# Tuning a nanobody against a phosphopantetheine-binding protein

The starting design is a 119-residue nanobody that sits against a mostly helical face of its target, a phosphopantetheine-binding protein from Dactylosporangium.

Target sequence: MSVDVERDALREELFAMVSRSTGGALESGESFGVATEFPDTGMTSISYLELIDGLETKYGVVVDLESDGLRLTSIDKVVDFLLEQGVAA

Starting nanobody: QVQLQESGGGLVQAGGSLRLSCAASGTTSDFVLGGWYRQAPGKQREWVAGILGNFFADYADFVKGRFTISRDNAKNTVFLQMNSLKPEDTAVYYCNRARRRRRDDFVPWGKGTQVTVSS

Co-folded model of the target and the binder:
Amino acid sequence: MSVDVERDALREELFAMVSRSTGGALESGESFGVATEFPDTGMTSISYLELIDGLETKYGVVVDLESDGLRLTSIDKVVDFLLEQGVAA
Amino acid sequence: QVQLQESGGGLVQAGGSLRLSCAASGTTSDFVLGGWYRQAPGKQREWVAGILGNFFADYADFVKGRFTISRDNAKNTVFLQMNSLKPEDTAVYYCNRARRRRRDDFVPWGKGTQVTVSS
């Protein structure tokens, strides 16, 4: 499976996770894409932490919130992190 | 071990303002302070506000835009600006990490700072 296909699969999964963490407030589209910064969307600290908790549960990764979690501020930044951790879609 | 020291509390009249501060010291493993909590006599400690980085701030409904959480750039200090204070805001205020759903990685609580709002 090519890296581009793996990226697209992870992106799709992450959009679903963000939708769930925000109660449907953020959905993929013109105003929310793979490079959109979560802080620019009005995402709350509770929703962001729910996303981080979901990443740990679904992918088995450990996110150090003090050093790593504050860098994970867009879909593609999260994809890059997951690929660094060896996660496959 | 991280040690937390809250300050800035006091006695104020209803409608008044206070600015709370929290400093973290101890362990070399720095971390992001990001939560304010409070406990009134006979009640459980409750979450008041959270902040992550410079961007993700949120608040309990009962503060209704009266409180503002902020962080120092040095990342060892967090603040709570409290405006339009009401008698029901009377409590000991504590700081710690931001609230998290799946795990509770709070460091040992400090002594807190007393806020007393008279009518």

Residues are numbered sequentially along each chain, not by an antibody scheme. All structures here are computed, as is every verdict on binding; nothing was measured.

The nanobody's CDR2 loop covers the target's F38, P39 and much of the stretch from M43 to L49, using L52, F55, F56 and D58. Arginines in CDR3 face the target's acidic E50, D53 and E56. In CDR1, V32 rests against target E66, while framework residue W47 meets target I46. Each variant below makes one replacement in the parent, the best design up to that point.

1. D58E, in CDR2, is predicted to diminish binding. The parent's aspartate lies along the target's T44, S45 and I46, hydrogen bonding to the S45 side chain and the backbone of S45 and I46. Glutamate keeps the charge but is a carbon longer, which may spoil that geometry. The variant cannot be placed reliably on the target, so this remains a guess.

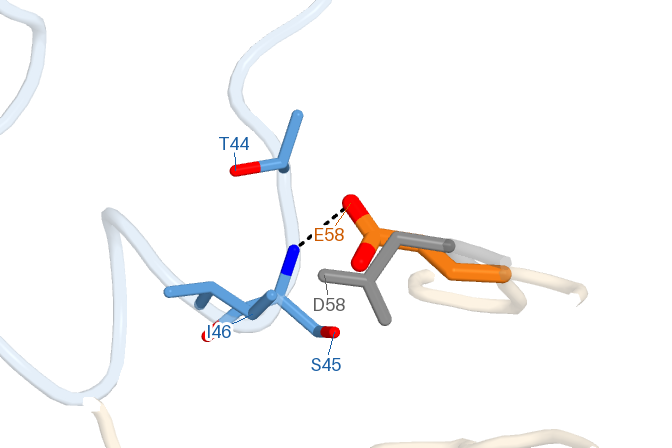
D58E beside target T44, S45 and I46, with the old side chain in gray, the new one in orange and target residues in blue. Each close-up shows one of several predicted models, with close polar atoms joined by dashes; only those that persist from model to model count as bonds in the text.

2. V32H, in CDR1, is predicted to boost binding. Valine only leans on the target's E66, whereas histidine hydrogen bonds to it and also reaches L65. A ring with polar nitrogens seems well suited to an acid beside a hydrophobic residue. Elsewhere, the nanobody's R71 gains a salt bridge to E66, F55 meets target L70, and R99 takes over from W47 and D58 against target I46. This variant becomes the parent.

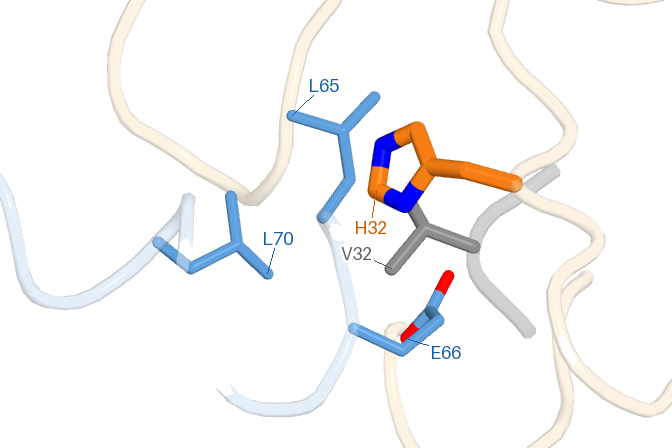
V32H with target L65, E66 and L70.

3. With R101H, in CDR3, predicted binding diminishes. In the parent, this arginine touches the target's I46 and hydrogen bonds to S47 and the backbone of S21. The shorter histidine settles against target D53 instead. The nanobody's neighboring R100 also loses its hold on target L49 and D53, suggesting that the disturbance spreads along the loop.

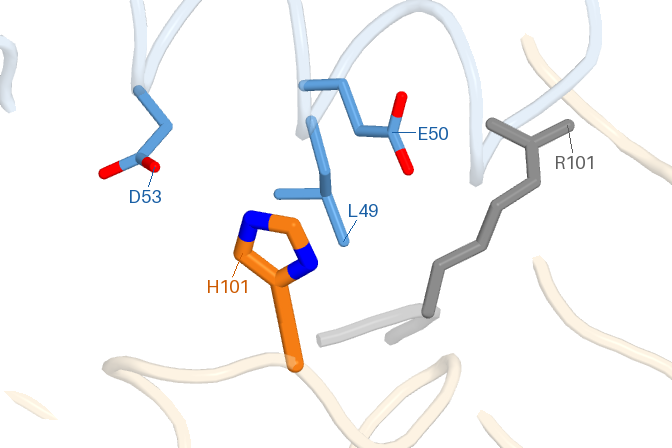
R101H near target L49, E50 and D53, with the old binder overlaid on the new pose.

4. L52V, in CDR2, is predicted to boost binding substantially. Both side chains nestle against the target's S45, Y48 and L49, and the nanobody's R101 regains a contact with target E50. So small a change in contacts does not explain the size of the effect, though the smaller valine may let the surfaces settle together more comfortably. The new parent carries V32H/L52V.

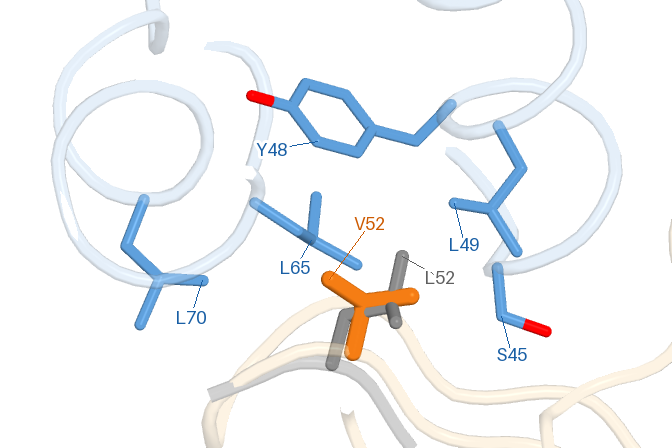
L52V among target S45, Y48, L49, L65 and L70.

5. Replacing a CDR1 phenylalanine, F31M, is predicted to diminish binding. Old and new side chains alike only graze the target's E66, so the contacts offer no explanation. The ring may help shape the nanobody's own loop.

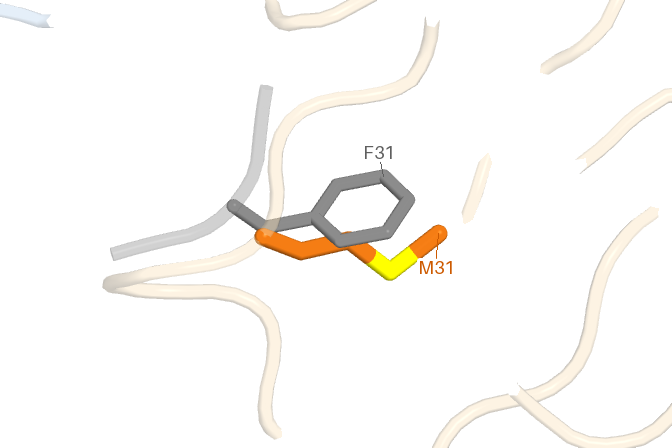
F31M, with no target residue close enough to draw.

6. For V52I, the prediction is diminished binding. Isoleucine meets the same target residues as valine, S45, Y48 and L49, but the nanobody loses hydrogen bonds from D58 to the target's I46 backbone and from R102 to target T57. Leucine and isoleucine are each a carbon larger than valine and both rank below it, which suggests that space here is tight.

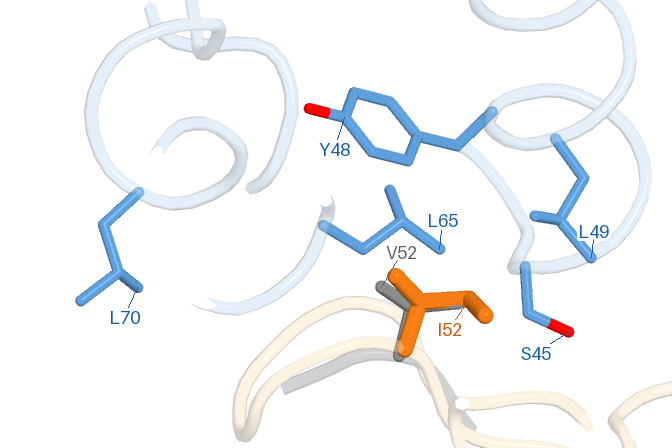
V52I among target S45, Y48, L49, L65 and L70.

7. H32V restores the original CDR1 residue and is predicted to diminish binding. The parent's histidine lies against target L65 and L70 and hydrogen bonds to E66; valine is left simply touching E66. Histidine thus comes out ahead with either leucine or valine at nanobody position 52.

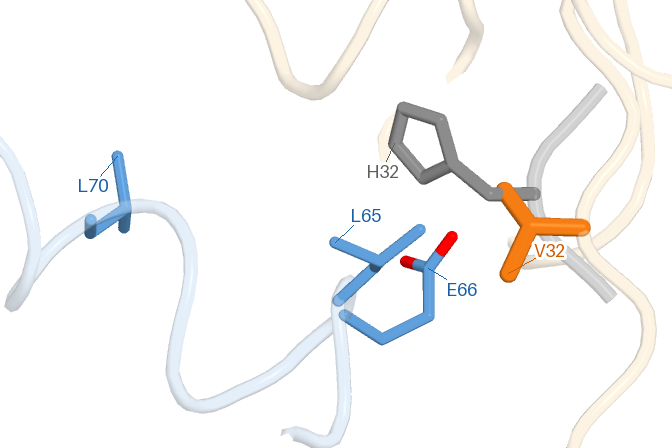
H32V with target L65, E66 and L70.

8. R100Y, in CDR3, is predicted to diminish binding sharply. Arginine does two jobs here, resting against the target's L49 and forming a salt bridge with D53. Tyrosine keeps only the L49 contact, and the nanobody's R101 also lets go of target S21 and I46. A new salt bridge from R103 to target E56 apparently cannot compensate.

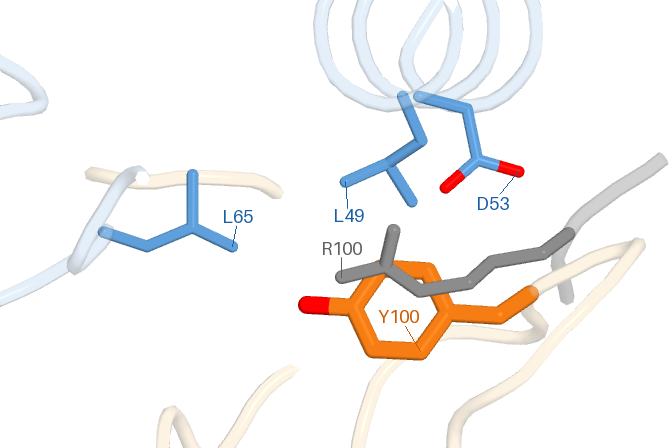
R100Y with target L49, D53 and L65.

9. D30L, in CDR1, is expected to diminish binding greatly. The parent's aspartate sits near the target's D64, so removing it should relieve some repulsion. But leucine only brushes target E66, and the nanobody loses both the H32 hydrogen bond and the R71 salt bridge to that glutamate. The aspartate may help position the loop, at a tolerable electrostatic cost.

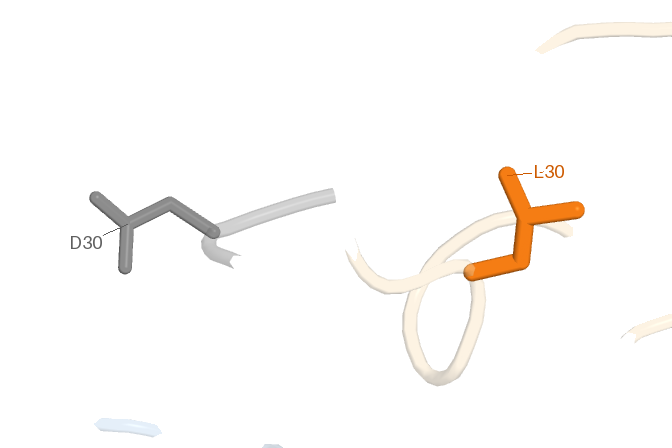
D30L, with the old binder overlaid on the new pose and no target residue close enough to draw.

10. Under G50L, in CDR2, predicted binding diminishes steeply. Glycine makes only glancing contact with the target's S45, while the leucine presses against S45 and I46 and adds a backbone hydrogen bond to S45. However, the nanobody's D58 is rearranged, losing its bonds to the S45 side chain and the I46 backbone. The added bulk seems to displace better interactions than it creates.

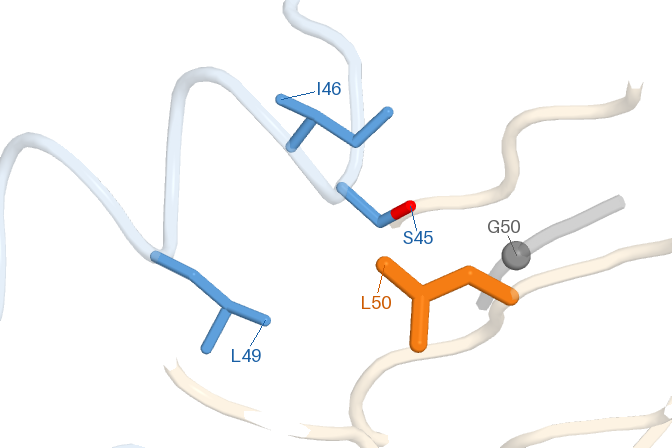
G50L beside target S45, I46 and L49.

11. R101T is predicted to diminish binding. In this parent, the arginine stretches across the target's I46 and E50 and hydrogen bonds to the S21 backbone. Threonine trades all that for a hydrogen bond to E50, and the nanobody's R99 slips off I46. A short, neutral side chain probably cannot span this site.

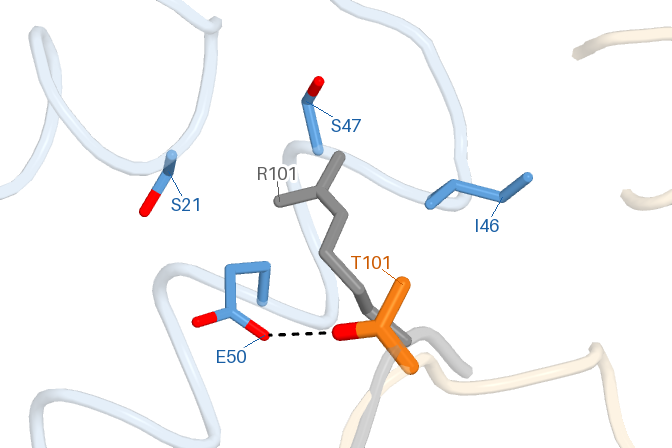
R101T with target S21, I46, S47 and E50.

12. D58N is predicted to diminish binding by a wide margin. Asparagine touches the target's T44 and I46 but loses the hydrogen bonds to S45 and the I46 backbone, and the nanobody's R99 and R101 both leave I46. Backbone NH groups at the start of a helix, as here, often welcome a negative charge. Together with D58E, this suggests that both aspartate's charge and its length matter.

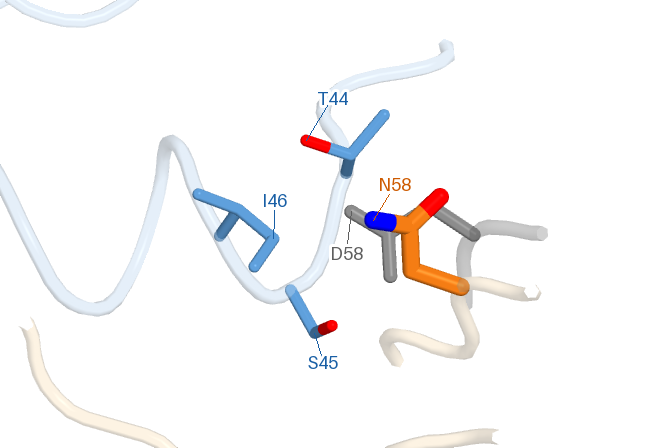
D58N beside target T44, S45 and I46.

13. R99N, in CDR3, should greatly diminish binding, according to the prediction. Arginine lies against the target's I46, whereas asparagine finds no lasting partner. The nanobody also loses backbone-directed hydrogen bonds from D58 to target I46 and from R101 to target S21. Arginine's long stem may both cover the isoleucine and steady the surrounding interface.

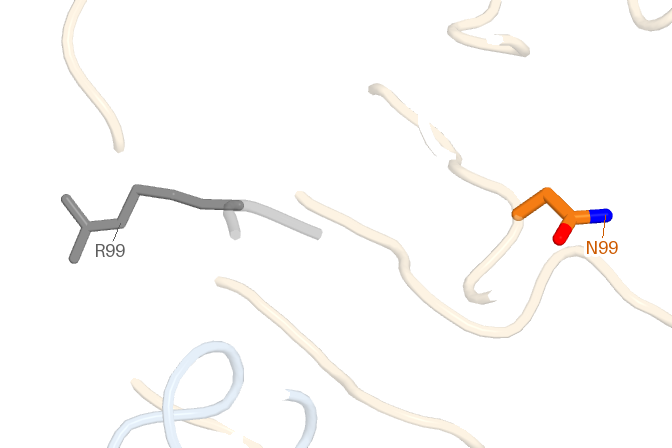
R99N, with the old binder overlaid on the new pose and no target residue close enough to draw.

14. For F56I, in CDR2, binding is predicted to diminish. Phenylalanine fits among the target's F38, P39, M43, S45 and Y48. Isoleucine keeps most of these and adds T44, but loses F38, while the nanobody's D58 loses its bond to the I46 backbone. A flat ring likely fills this partly aromatic patch better than a branched chain.

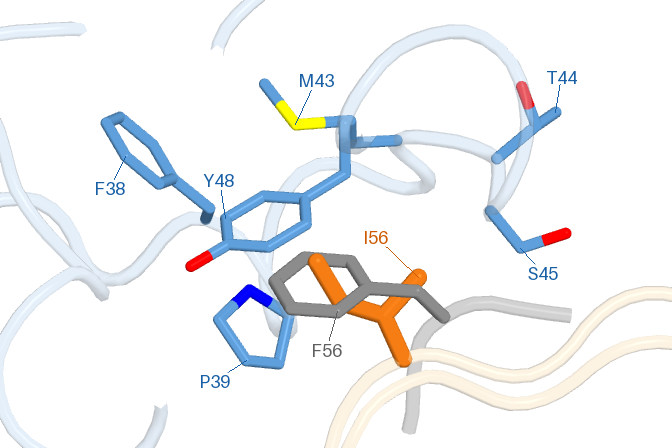
F56I among target F38, P39, M43, T44, S45 and Y48.

15. R100S is predicted to diminish binding strongly. Serine holds neither the target's L49 nor D53, and the nanobody's R101 loses target S21, I46 and E50. As with tyrosine, R103 picks up target E56 to little avail. Large and small neutral residues fare similarly, pointing to the D53 salt bridge as an anchor for the loop.

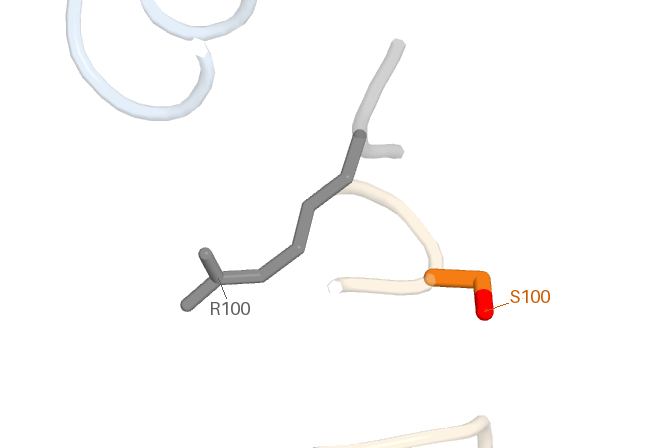
R100S, with the old binder overlaid on the new pose and no target residue close enough to draw.

16. G50I is predicted to diminish binding markedly. The parent's glycine just skims the target's S45, and the variant yields no trustworthy pose from which to read new contacts. Given the leucine result, crowding is a plausible cause.

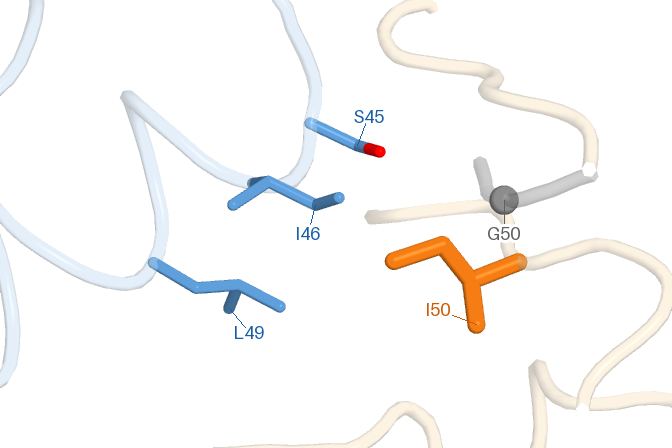
G50I beside target S45, I46 and L49.

17. With R101Q, the modelled effect is diminished binding. Glutamine retains the target's I46 but gives up E50 and the hydrogen bond to the S21 backbone. The nanobody's W47 and D58 move against I46 as R99 leaves it. Like histidine and threonine, glutamine lacks arginine's reach and firm positive charge, either of which could account for the loss.

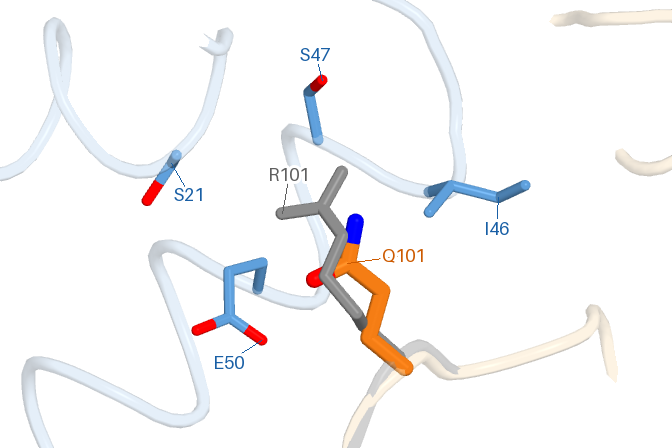
R101Q with target S21, I46, S47 and E50.

The best design overall is V32H/L52V. It is predicted to bind far better than the start, and its interface is modelled with confidence.

Final nanobody: QVQLQESGGGLVQAGGSLRLSCAASGTTSDFHLGGWYRQAPGKQREWVAGIVGNFFADYADFVKGRFTISRDNAKNTVFLQMNSLKPEDTAVYYCNRARRRRRDDFVPWGKGTQVTVSS

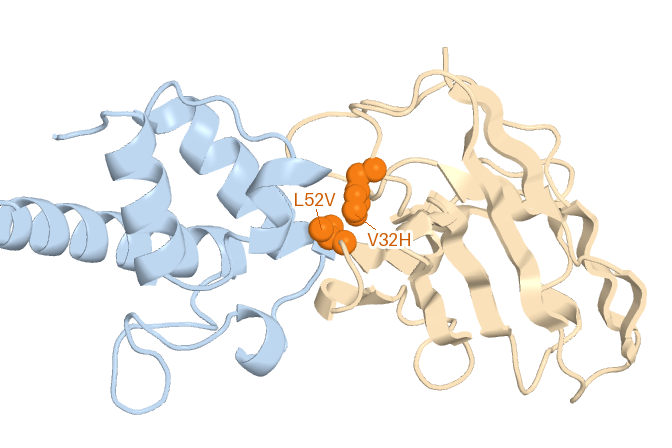
The final complex, with the target in pale blue, the nanobody in pale orange and the side chains changed from the start as orange spheres.

So what does this target want? Around its S45, the predictions favor a close fit from the nanobody's CDR2: aspartate at 58 to bond with S45 and the I46 backbone, a compact valine at 52 against Y48 and L49, an aromatic ring at 56 reaching F38, and glycine at 50 to leave room. At the target's L65, E66 and L70, they favor histidine at nanobody position 32, which offers both a ring and a hydrogen bond.

Along the target's I46, L49, E50 and D53, the predictions favor arginines at nanobody positions 99, 100 and 101, probably for their long stems as well as their charge. The nanobody's F55, R71, R102 and R103 also contact the target, but were never varied.

The changes to avoid, by these predictions, are added bulk at nanobody positions 50 and 52, a longer or neutral residue at 58, and neutral replacements for the arginines at 99 to 101. The nanobody's D30 and F31 also seem best kept: a residue that looks awkward or idle at the interface may still be supporting its neighbors.